# Changes to an antibody Fv against an S4 domain protein

The target is an RNA-binding S4 domain-containing protein from Thermotogales.

Target sequence: MRIDKFLKLSGLIKRRKVSQEMIKAKMVKRNGITLKAGSRISEGDVLEIEFYNKRLKIRVKNLDPKKPEYEVLEETRVWSDSP

Starting Fv, with each chain numbered sequentially: VH: QVQLQESGPGLVKPSETLSLTCTVSGGSVSSAWILFGWIRQPPGKGLEWIGSIPGFELTYYNPSLKSRVTISVDTSKNQFSLKMNSMTAADTAVYYCARGPDPDPGVPFSEYRNAFAYWGQGTLVTVSS VL: QSALTQPPSVSGAPGQRVAISCTGSSASIGKNSPVHWYQQLPRTAPKLLIYGNSYRPSGVPDRFSGSQSGTSASLVITGLQPEDEADYFCQSLDTSLSALVFGTGTKVTVL

Here is the predicted structure of the unmutated complex.
């Protein structure tokens, strides 16, 4: 499954265009390597995602074609909760 | 090339609302994860961050100004705007709009997420009593 | 209080080295709060000089360098030139204030 599709279908990102821009901004890594828009992921992959307000480390649980799932391994806040 | 241009009134009466617009060219105001923000500088003084939009639906404001500030985006005009209510003489300043850097290969997003690489020329706003 | 504190002024002769300190707290300088530096020439907008403590944007001369240690950051200018006479500001995220904060500013004078 392509990384931008995974981010959208898993619910991490609401819109596929936003997930594509996240990849262009080099916000997603696998094993220290920045992923590209065409990058494919596999079940069991550990992804590091740098959002504006937090840092996530996730494991890909499954790649269900309609609703792929992940588990959060680590979450670090970089802003307080107040937008 | 990315360019930013502030526009709006140079003179505002006390208690009235300031309304400024930043027009972005050479890039999209709707680019996800690109920081857009407003910073001000009173004459002869330092820089003060007003607020930022680092992407979709996430607006961050200076807590000291938050109660009277609104930043918004107009994607159809490729603009973002500042409204500041209840202006006083203490709000007299040069107002800048600014944008974050382009992503740099090999540099983590965390290192540049809050930096401002592109700036407008600034617009002086005077609040006269 | 949580302003990033800078010396009001520093000076040096052409060709010399000057250093500008930026002093914060564990909430404003550290792992989650990289320091950015701006140069502001008279009557102009700030220009990004250093980001992420030590990264230099394209087009910035290598005589400008930045570093961070503990709750302090430093901008160093080597081979000081007349055009380096400007105001310099540090900037970071203060996690206790939930705000982007700028330093108090340093005027560099070239003698």
């Amino acid at each position: 499954m392509r990384i931008d599709k995974f981010l959208k279908l898993s619910g991490l990102i609401k819109r596929r265009k936003v997930s594509q821009e996240m990849i262009k901004a080099k916000m997603v890594k696998r094993n220290g390597i920045t992923l590209k828009a065409g990058s494919r992921i596999s079940e069991g992959d550990v992804l590091e995602i740098e959002f504006y307000n937090k840092r996530l480390k996730i494991r890909v649980k499954n790649l269900d074609p309609k609703k792929p799932e992940y588990e959060v391994l680590e979450e670090t806040r970089v802003w307080s909760d107040s937008p | 090339q990315v360019q930013l241009q502030e526009s709006g009134p140079g003179l505002v009466k006390p208690s009235e609302t300031l309304s400024l617009t930043c027009t972005v060219s050479g890039g999209s105001v709707s680019s996800a994860w690109i920081l857009f923000g407003w910073i001000r500088q009173p004459p002869g003084k330092g820089l003060e961050w007003i607020g930022s939009i680092p992407g979709f639906e996430l607006t961050y404001y200076n807590p000291s100004l938050k109660s009277r500030v609104t930043i918004s985006v107009d994607t159809s005009k490729n603009q973002f705007s500042l409204k500041m209510n209840s202006m006083t003489a203490a709000d007299t300043a040069v107002y800048y709009c600014a944008r974050g850097p382009d992503p740099d290969p090999g540099v983590p997003f965390s290192e540049y997420r809050n930096a401002f690489a592109y700036w407008g020329q600034g617009t002086l706003v005077t609040v006269s009593s | 209080q949580s302003a990033l504190t800078q010396p009001p002024s520093v000076s040096g002769a052409p060709g010399q080295r000057v250093a500008i300190s930026c002093t914060g707290s564990s909430a404003s300088i550290g792992k989650n709060s990289p320091v950015h530096w701006y140069q502001q020439l008279p009557r102009t907008a700030p220009k990004l000089l250093i980001y992420g403590n030590s990264y230099r944007p394209s087009g910035v001369p290598d005589r400008f360098s930045g570093s961070q240690s503990g709750t302090s950051a430093s901008l160093v200018i080597t081979g000081l030139q007349p055009e380096d006479e400007a105001d310099y500001f540090c900037q970071s995220l203060d996690t206790s204030l939930s705000a982007l904060v700028f330093g108090t500013g340093t005027k560099v004078t070239v003698l």

All structures and binding outcomes here are computed predictions, and none has been tested by experiment.

1. Heavy F109L changes a CDR-H3 phenylalanine that lies against target M27, E50 and Y52. The variant ranks lower than the starting Fv, which remains the working design. The complex cannot be modelled reliably, so there are no new contacts to inspect. Leucine keeps the hydrophobic character, which suggests that this site also needs the size or flat face of the ring.

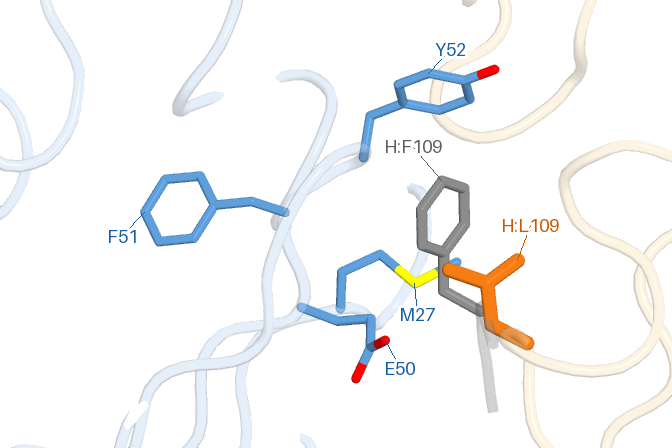
Heavy F109L is shown with the old side chain in gray, the new one in orange, and target M27, E50, F51 and Y52 in blue. These views use one predicted model apiece and draw its polar contacts as dashes; some don't hold up in repeat predictions, and the text doesn't count them.

2. Heavy W33Y/P54G alters two loops. In CDR-H1, W33 covers V18, E21 and M22 on a target helix and M27 just beyond it, while P54 in CDR-H2 meets target Y52. Computed binding is essentially unchanged, and neither change is kept. Heavy Y33 touches target E21 and A25, G54 has no stable partner, and heavy T59 and Y61 pick up target S82. Gains may be offsetting losses, but the two changes cannot be judged separately.

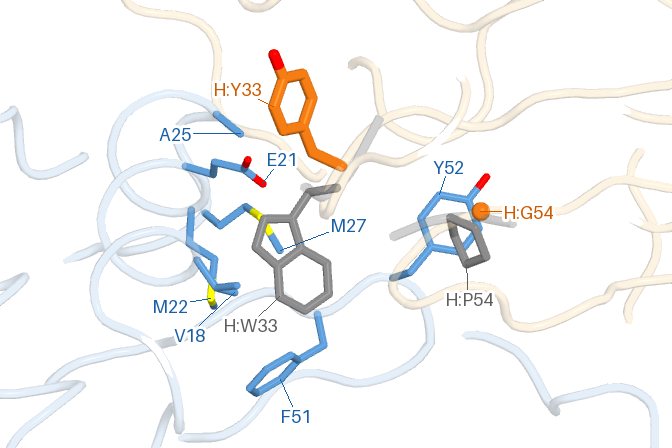
Heavy W33Y/P54G is shown with target V18, E21, M22, A25, M27 and Y52.

3. Heavy S110F/R113M replaces two CDR-H3 residues that touch target E50. R113 forms a salt bridge with it, lies along target Y52 and hydrogen bonds to the backbone of F51 and Y52, though it also sits near the like charge of target R55. The pair is predicted to impair binding and is dropped. No dependable binding geometry emerges. Methionine cannot supply the arginine's charge or hydrogen bond donors, a likely cost, but the bulk of F110 could also contribute.

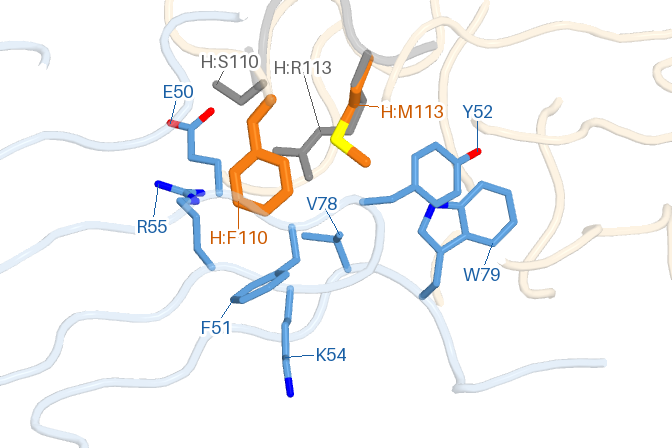
Heavy S110F/R113M appears beside target E50, F51, Y52 and R55.

4. Heavy F109G/light T95H removes the ring that meets target M27, E50 and Y52, and changes a CDR-L3 threonine that only grazes target V78 and S80. Computed binding goes down, so the working design stays as it is. The Fv's placement on the target becomes uncertain. Given variant 1, the missing ring is the likelier cause, although the histidine is not tested alone.

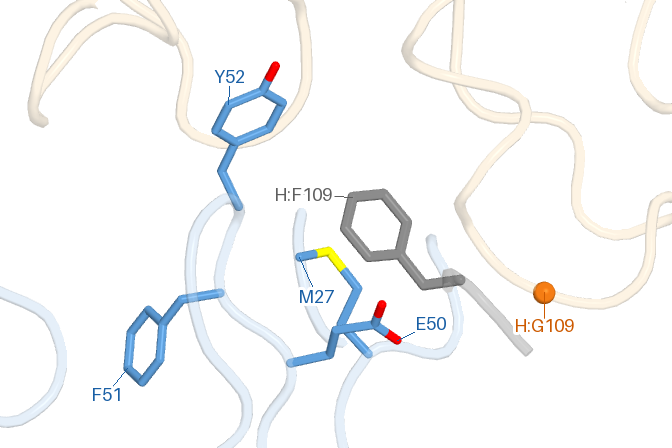
Heavy F109G is drawn with target M27, E50, F51 and Y52.

5. Heavy D104L/N114Q changes two more CDR-H3 residues. D104 makes only glancing contact with target K26, whereas N114 rests against target Y52 and hydrogen bonds to it. This variant ranks lower and is set aside. Its modelled complex is too uncertain to read. Glutamine's extra methylene may push the amide out of position for Y52, but replacing the aspartate could also disturb the loop.

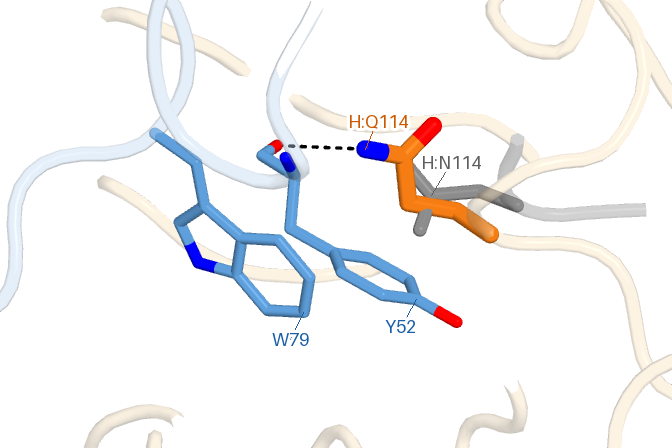
Heavy N114Q is shown near target Y52 and W79.

6. Heavy F109M puts a flexible side chain where the phenylalanine contacts target M27, E50 and Y52. The change is predicted to impair binding and is not kept. Again the Fv finds no well-defined position. With both leucine and methionine falling short, hydrophobicity alone seems insufficient, and the rigid aromatic ring probably matters.

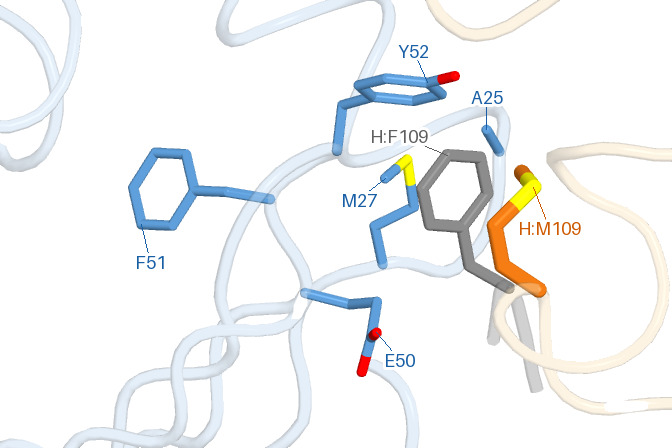
Heavy F109M appears with target A25, M27, E50, F51 and Y52.

7. Heavy W33V substitutes a small branched residue for the tryptophan over target V18, E21, M22 and M27. Computed binding goes up, and this becomes the working design. Valine retains E21, M22 and M27, and heavy S31 gains a hydrogen bond to target E21. Meanwhile heavy S110 leaves target E50, and heavy Y112 loses its hydrogen bond to the backbone of target A25. A compact side chain may let CDR-H1 settle more comfortably against the helix.

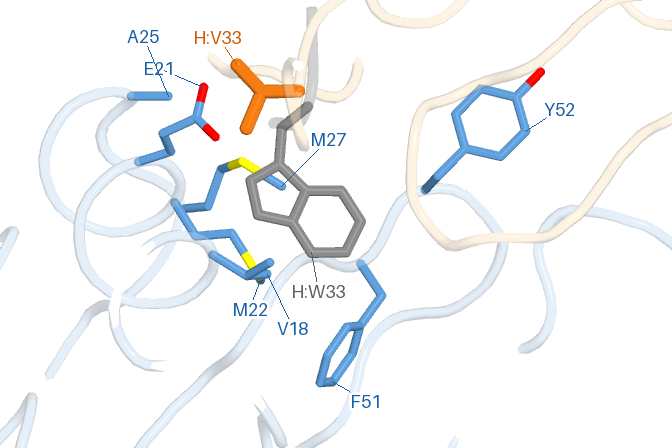
Heavy W33V is drawn against target V18, E21, M22, A25 and M27.

8. Heavy P54F replaces the CDR-H2 proline that touches target Y52. The variant ranks higher, so F54 joins V33 in the working design. Phenylalanine contacts the same tyrosine, and heavy L58 loses its contact with target P83. No new partner explains the gain. The ring may offer Y52 a broader surface, or removing proline may relax the loop.

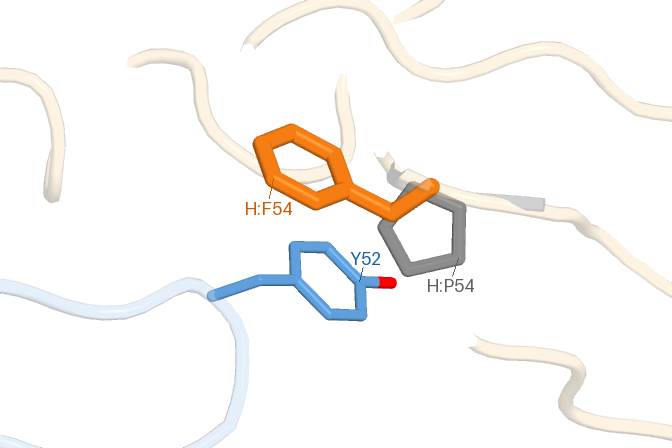
Heavy P54F is shown beside target Y52.

9. Heavy E57D/L58Y changes neighbours in CDR-H2. E57, which paired with target K14 in the starting Fv, now has no persistent contact, and L58 leans on target Y52. Together the changes are predicted to improve binding, and both are carried forward. Heavy D57 just brushes target P83, while Y58 spans target Y52 and N53. Heavy Y60 trades a hydrogen bond to target N53 for one to the backbone of D81, and also reaches S82. The wider coverage plausibly helps, though neither change can take sole credit.

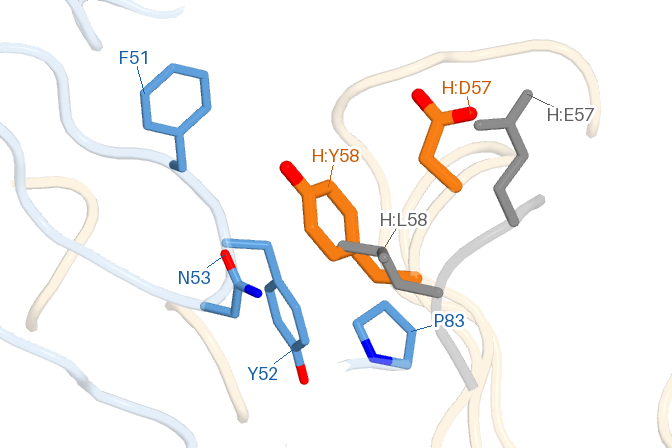
Heavy E57D/L58Y appears with target F51, Y52, N53 and P83.

10. Heavy F54G/Y58L removes two rings from around target Y52, one of which, Y58, also touches target N53. Computed binding goes down sharply, and the working design keeps both rings. G54 makes no lasting contact, and L58 only skims target D81. Heavy Y60 loses its hydrogen bond to target D81 and its contacts with S82 and P83, although heavy F56 gains target M22. The aromatic residues probably support one another, helping to hold Y60 against the target's C-terminal tail.

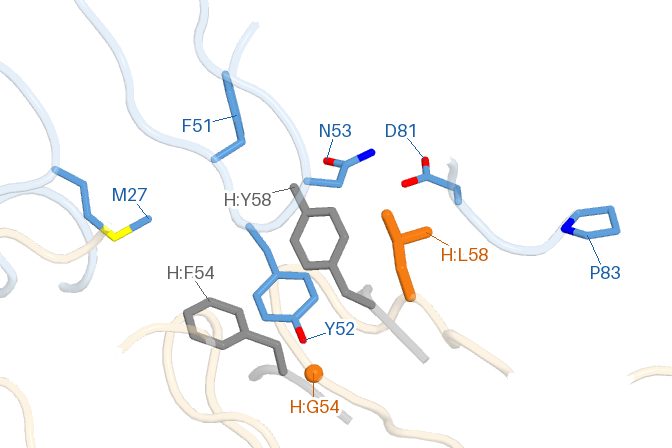
Heavy F54G/Y58L is shown with target Y52, N53, D81 and P83.

11. Heavy V33I adds a carbon to the valine, which in the working design touches target E21, M22, A25 and M27. The variant ranks about level, and valine stays. Isoleucine holds E21 and M22 but not the other two. The position appears to accept either branched residue, with no benefit from the extra bulk.

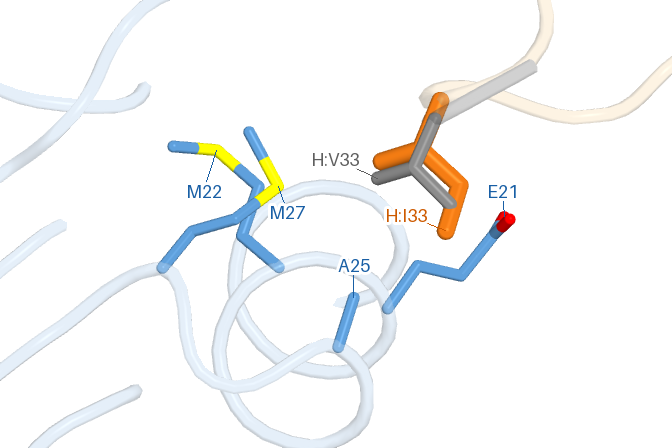
Heavy V33I is drawn with target E21, M22, A25 and M27.

12. Heavy F54A cuts the side chain facing target Y52 back to a methyl group. This is predicted to impair binding severely and is discarded. Alanine still reaches Y52, but heavy Y58 comes away from target Y52 and N53, and heavy Y60 loses its hydrogen bond to target D81. This single change isolates the value of the F54 ring, which seems to organize its neighbours as well as touch the target.

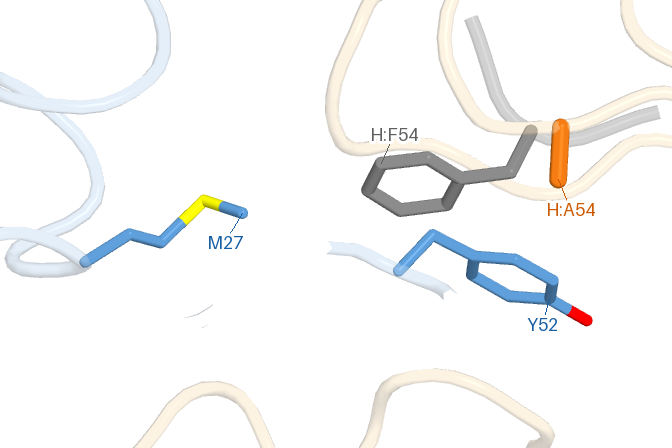
Heavy F54A appears beside target M27 and Y52.

13. Light L100D puts a carboxylate in place of the CDR-L3 leucine that sits against target W79. The variant ranks far lower, and leucine is retained. The aspartate finds no consistent partner, heavy framework residue W49 also loses W79, and heavy Y60 gives up its hydrogen bond to target D81 and its contact with S82. New contacts from light T95 to target W79 and from heavy Y60 to target Y52 do not compensate. A charge is costly to bury and probably disrupts the hydrophobic pocket that the two chains form around W79.

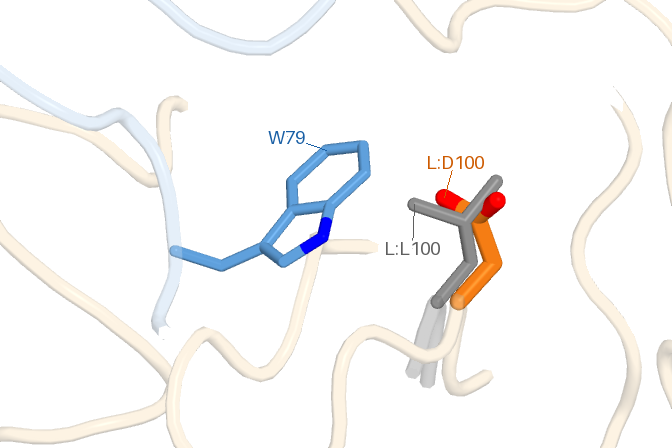
Light L100D is shown next to target W79.

14. Heavy Y58R/light S98N changes the tyrosine on target Y52 and N53, along with a CDR-L3 serine that hydrogen bonds to target S80 and D81. Computed binding goes down, and neither change is adopted. Light N98 touches target W79 and S80 and hydrogen bonds to the S80 backbone. Heavy R58 does not engage the target stably, and heavy Y60 loses much of its hold on the tail. The resemblance to variant 10 points to the missing tyrosine, though the asparagine may share the blame.

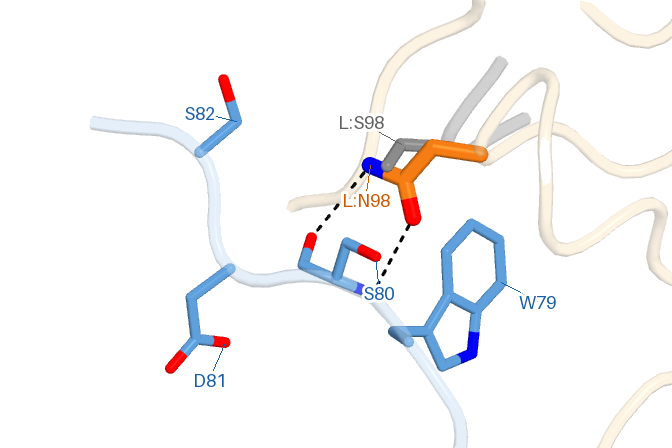
Light S98N is drawn with target W79, S80, D81 and S82.

15. Light A99I enlarges a CDR-L3 alanine at the fringe of target W79. Computed binding holds roughly steady, and the working design is unchanged. Isoleucine remains just as peripheral, although light S98 gains contact with W79 and a hydrogen bond to the backbone of target S80. The added bulk probably lies outside the pocket.

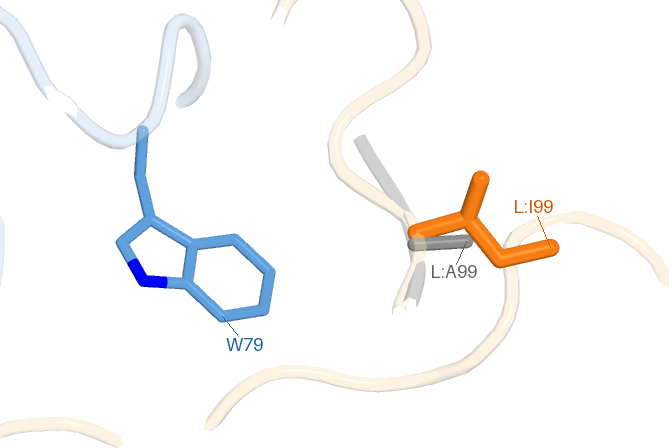
Light A99I appears with target W79.

The best design overall carries heavy W33V/P54F/E57D/L58Y with the light chain unchanged. It ranks far higher than the starting Fv, and its interface is predicted with confidence.

Final sequences: VH: QVQLQESGPGLVKPSETLSLTCTVSGGSVSSAVILFGWIRQPPGKGLEWIGSIFGFDYTYYNPSLKSRVTISVDTSKNQFSLKMNSMTAADTAVYYCARGPDPDPGVPFSEYRNAFAYWGQGTLVTVSS VL: QSALTQPPSVSGAPGQRVAISCTGSSASIGKNSPVHWYQQLPRTAPKLLIYGNSYRPSGVPDRFSGSQSGTSASLVITGLQPEDEADYFCQSLDTSLSALVFGTGTKVTVL

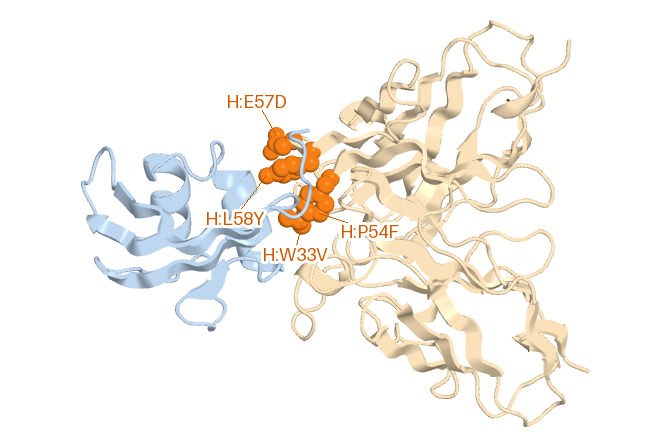
The whole final complex is shown with the target in pale blue, the binder in pale orange and the side chains that differ from the start as orange spheres.

The predictions favor a binder that surrounds two target aromatics, Y52 and W79. Around Y52 they prefer rings at heavy 54 and 109, and probably tyrosine at heavy 58, with heavy Y60 bridging to the target's tail. They also favor keeping heavy R113 for target E50 and the adjacent backbone, and heavy N114 for its hydrogen bond to Y52, though both are tested only in paired changes. Target W79 is best served by a nonpolar pocket made of light L93, light L100 and heavy W49. Against the target helix at E21 and M22, a compact branched residue suits heavy 33, with heavy S31 and the A32 backbone hydrogen bonding to E21.

The predictions argue against aliphatic replacements for heavy F109, very small residues at heavy 54, a negative charge at light 100 and, less certainly, arginine at heavy 58. Enlarging heavy V33 or light A99 to isoleucine brings no computed gain.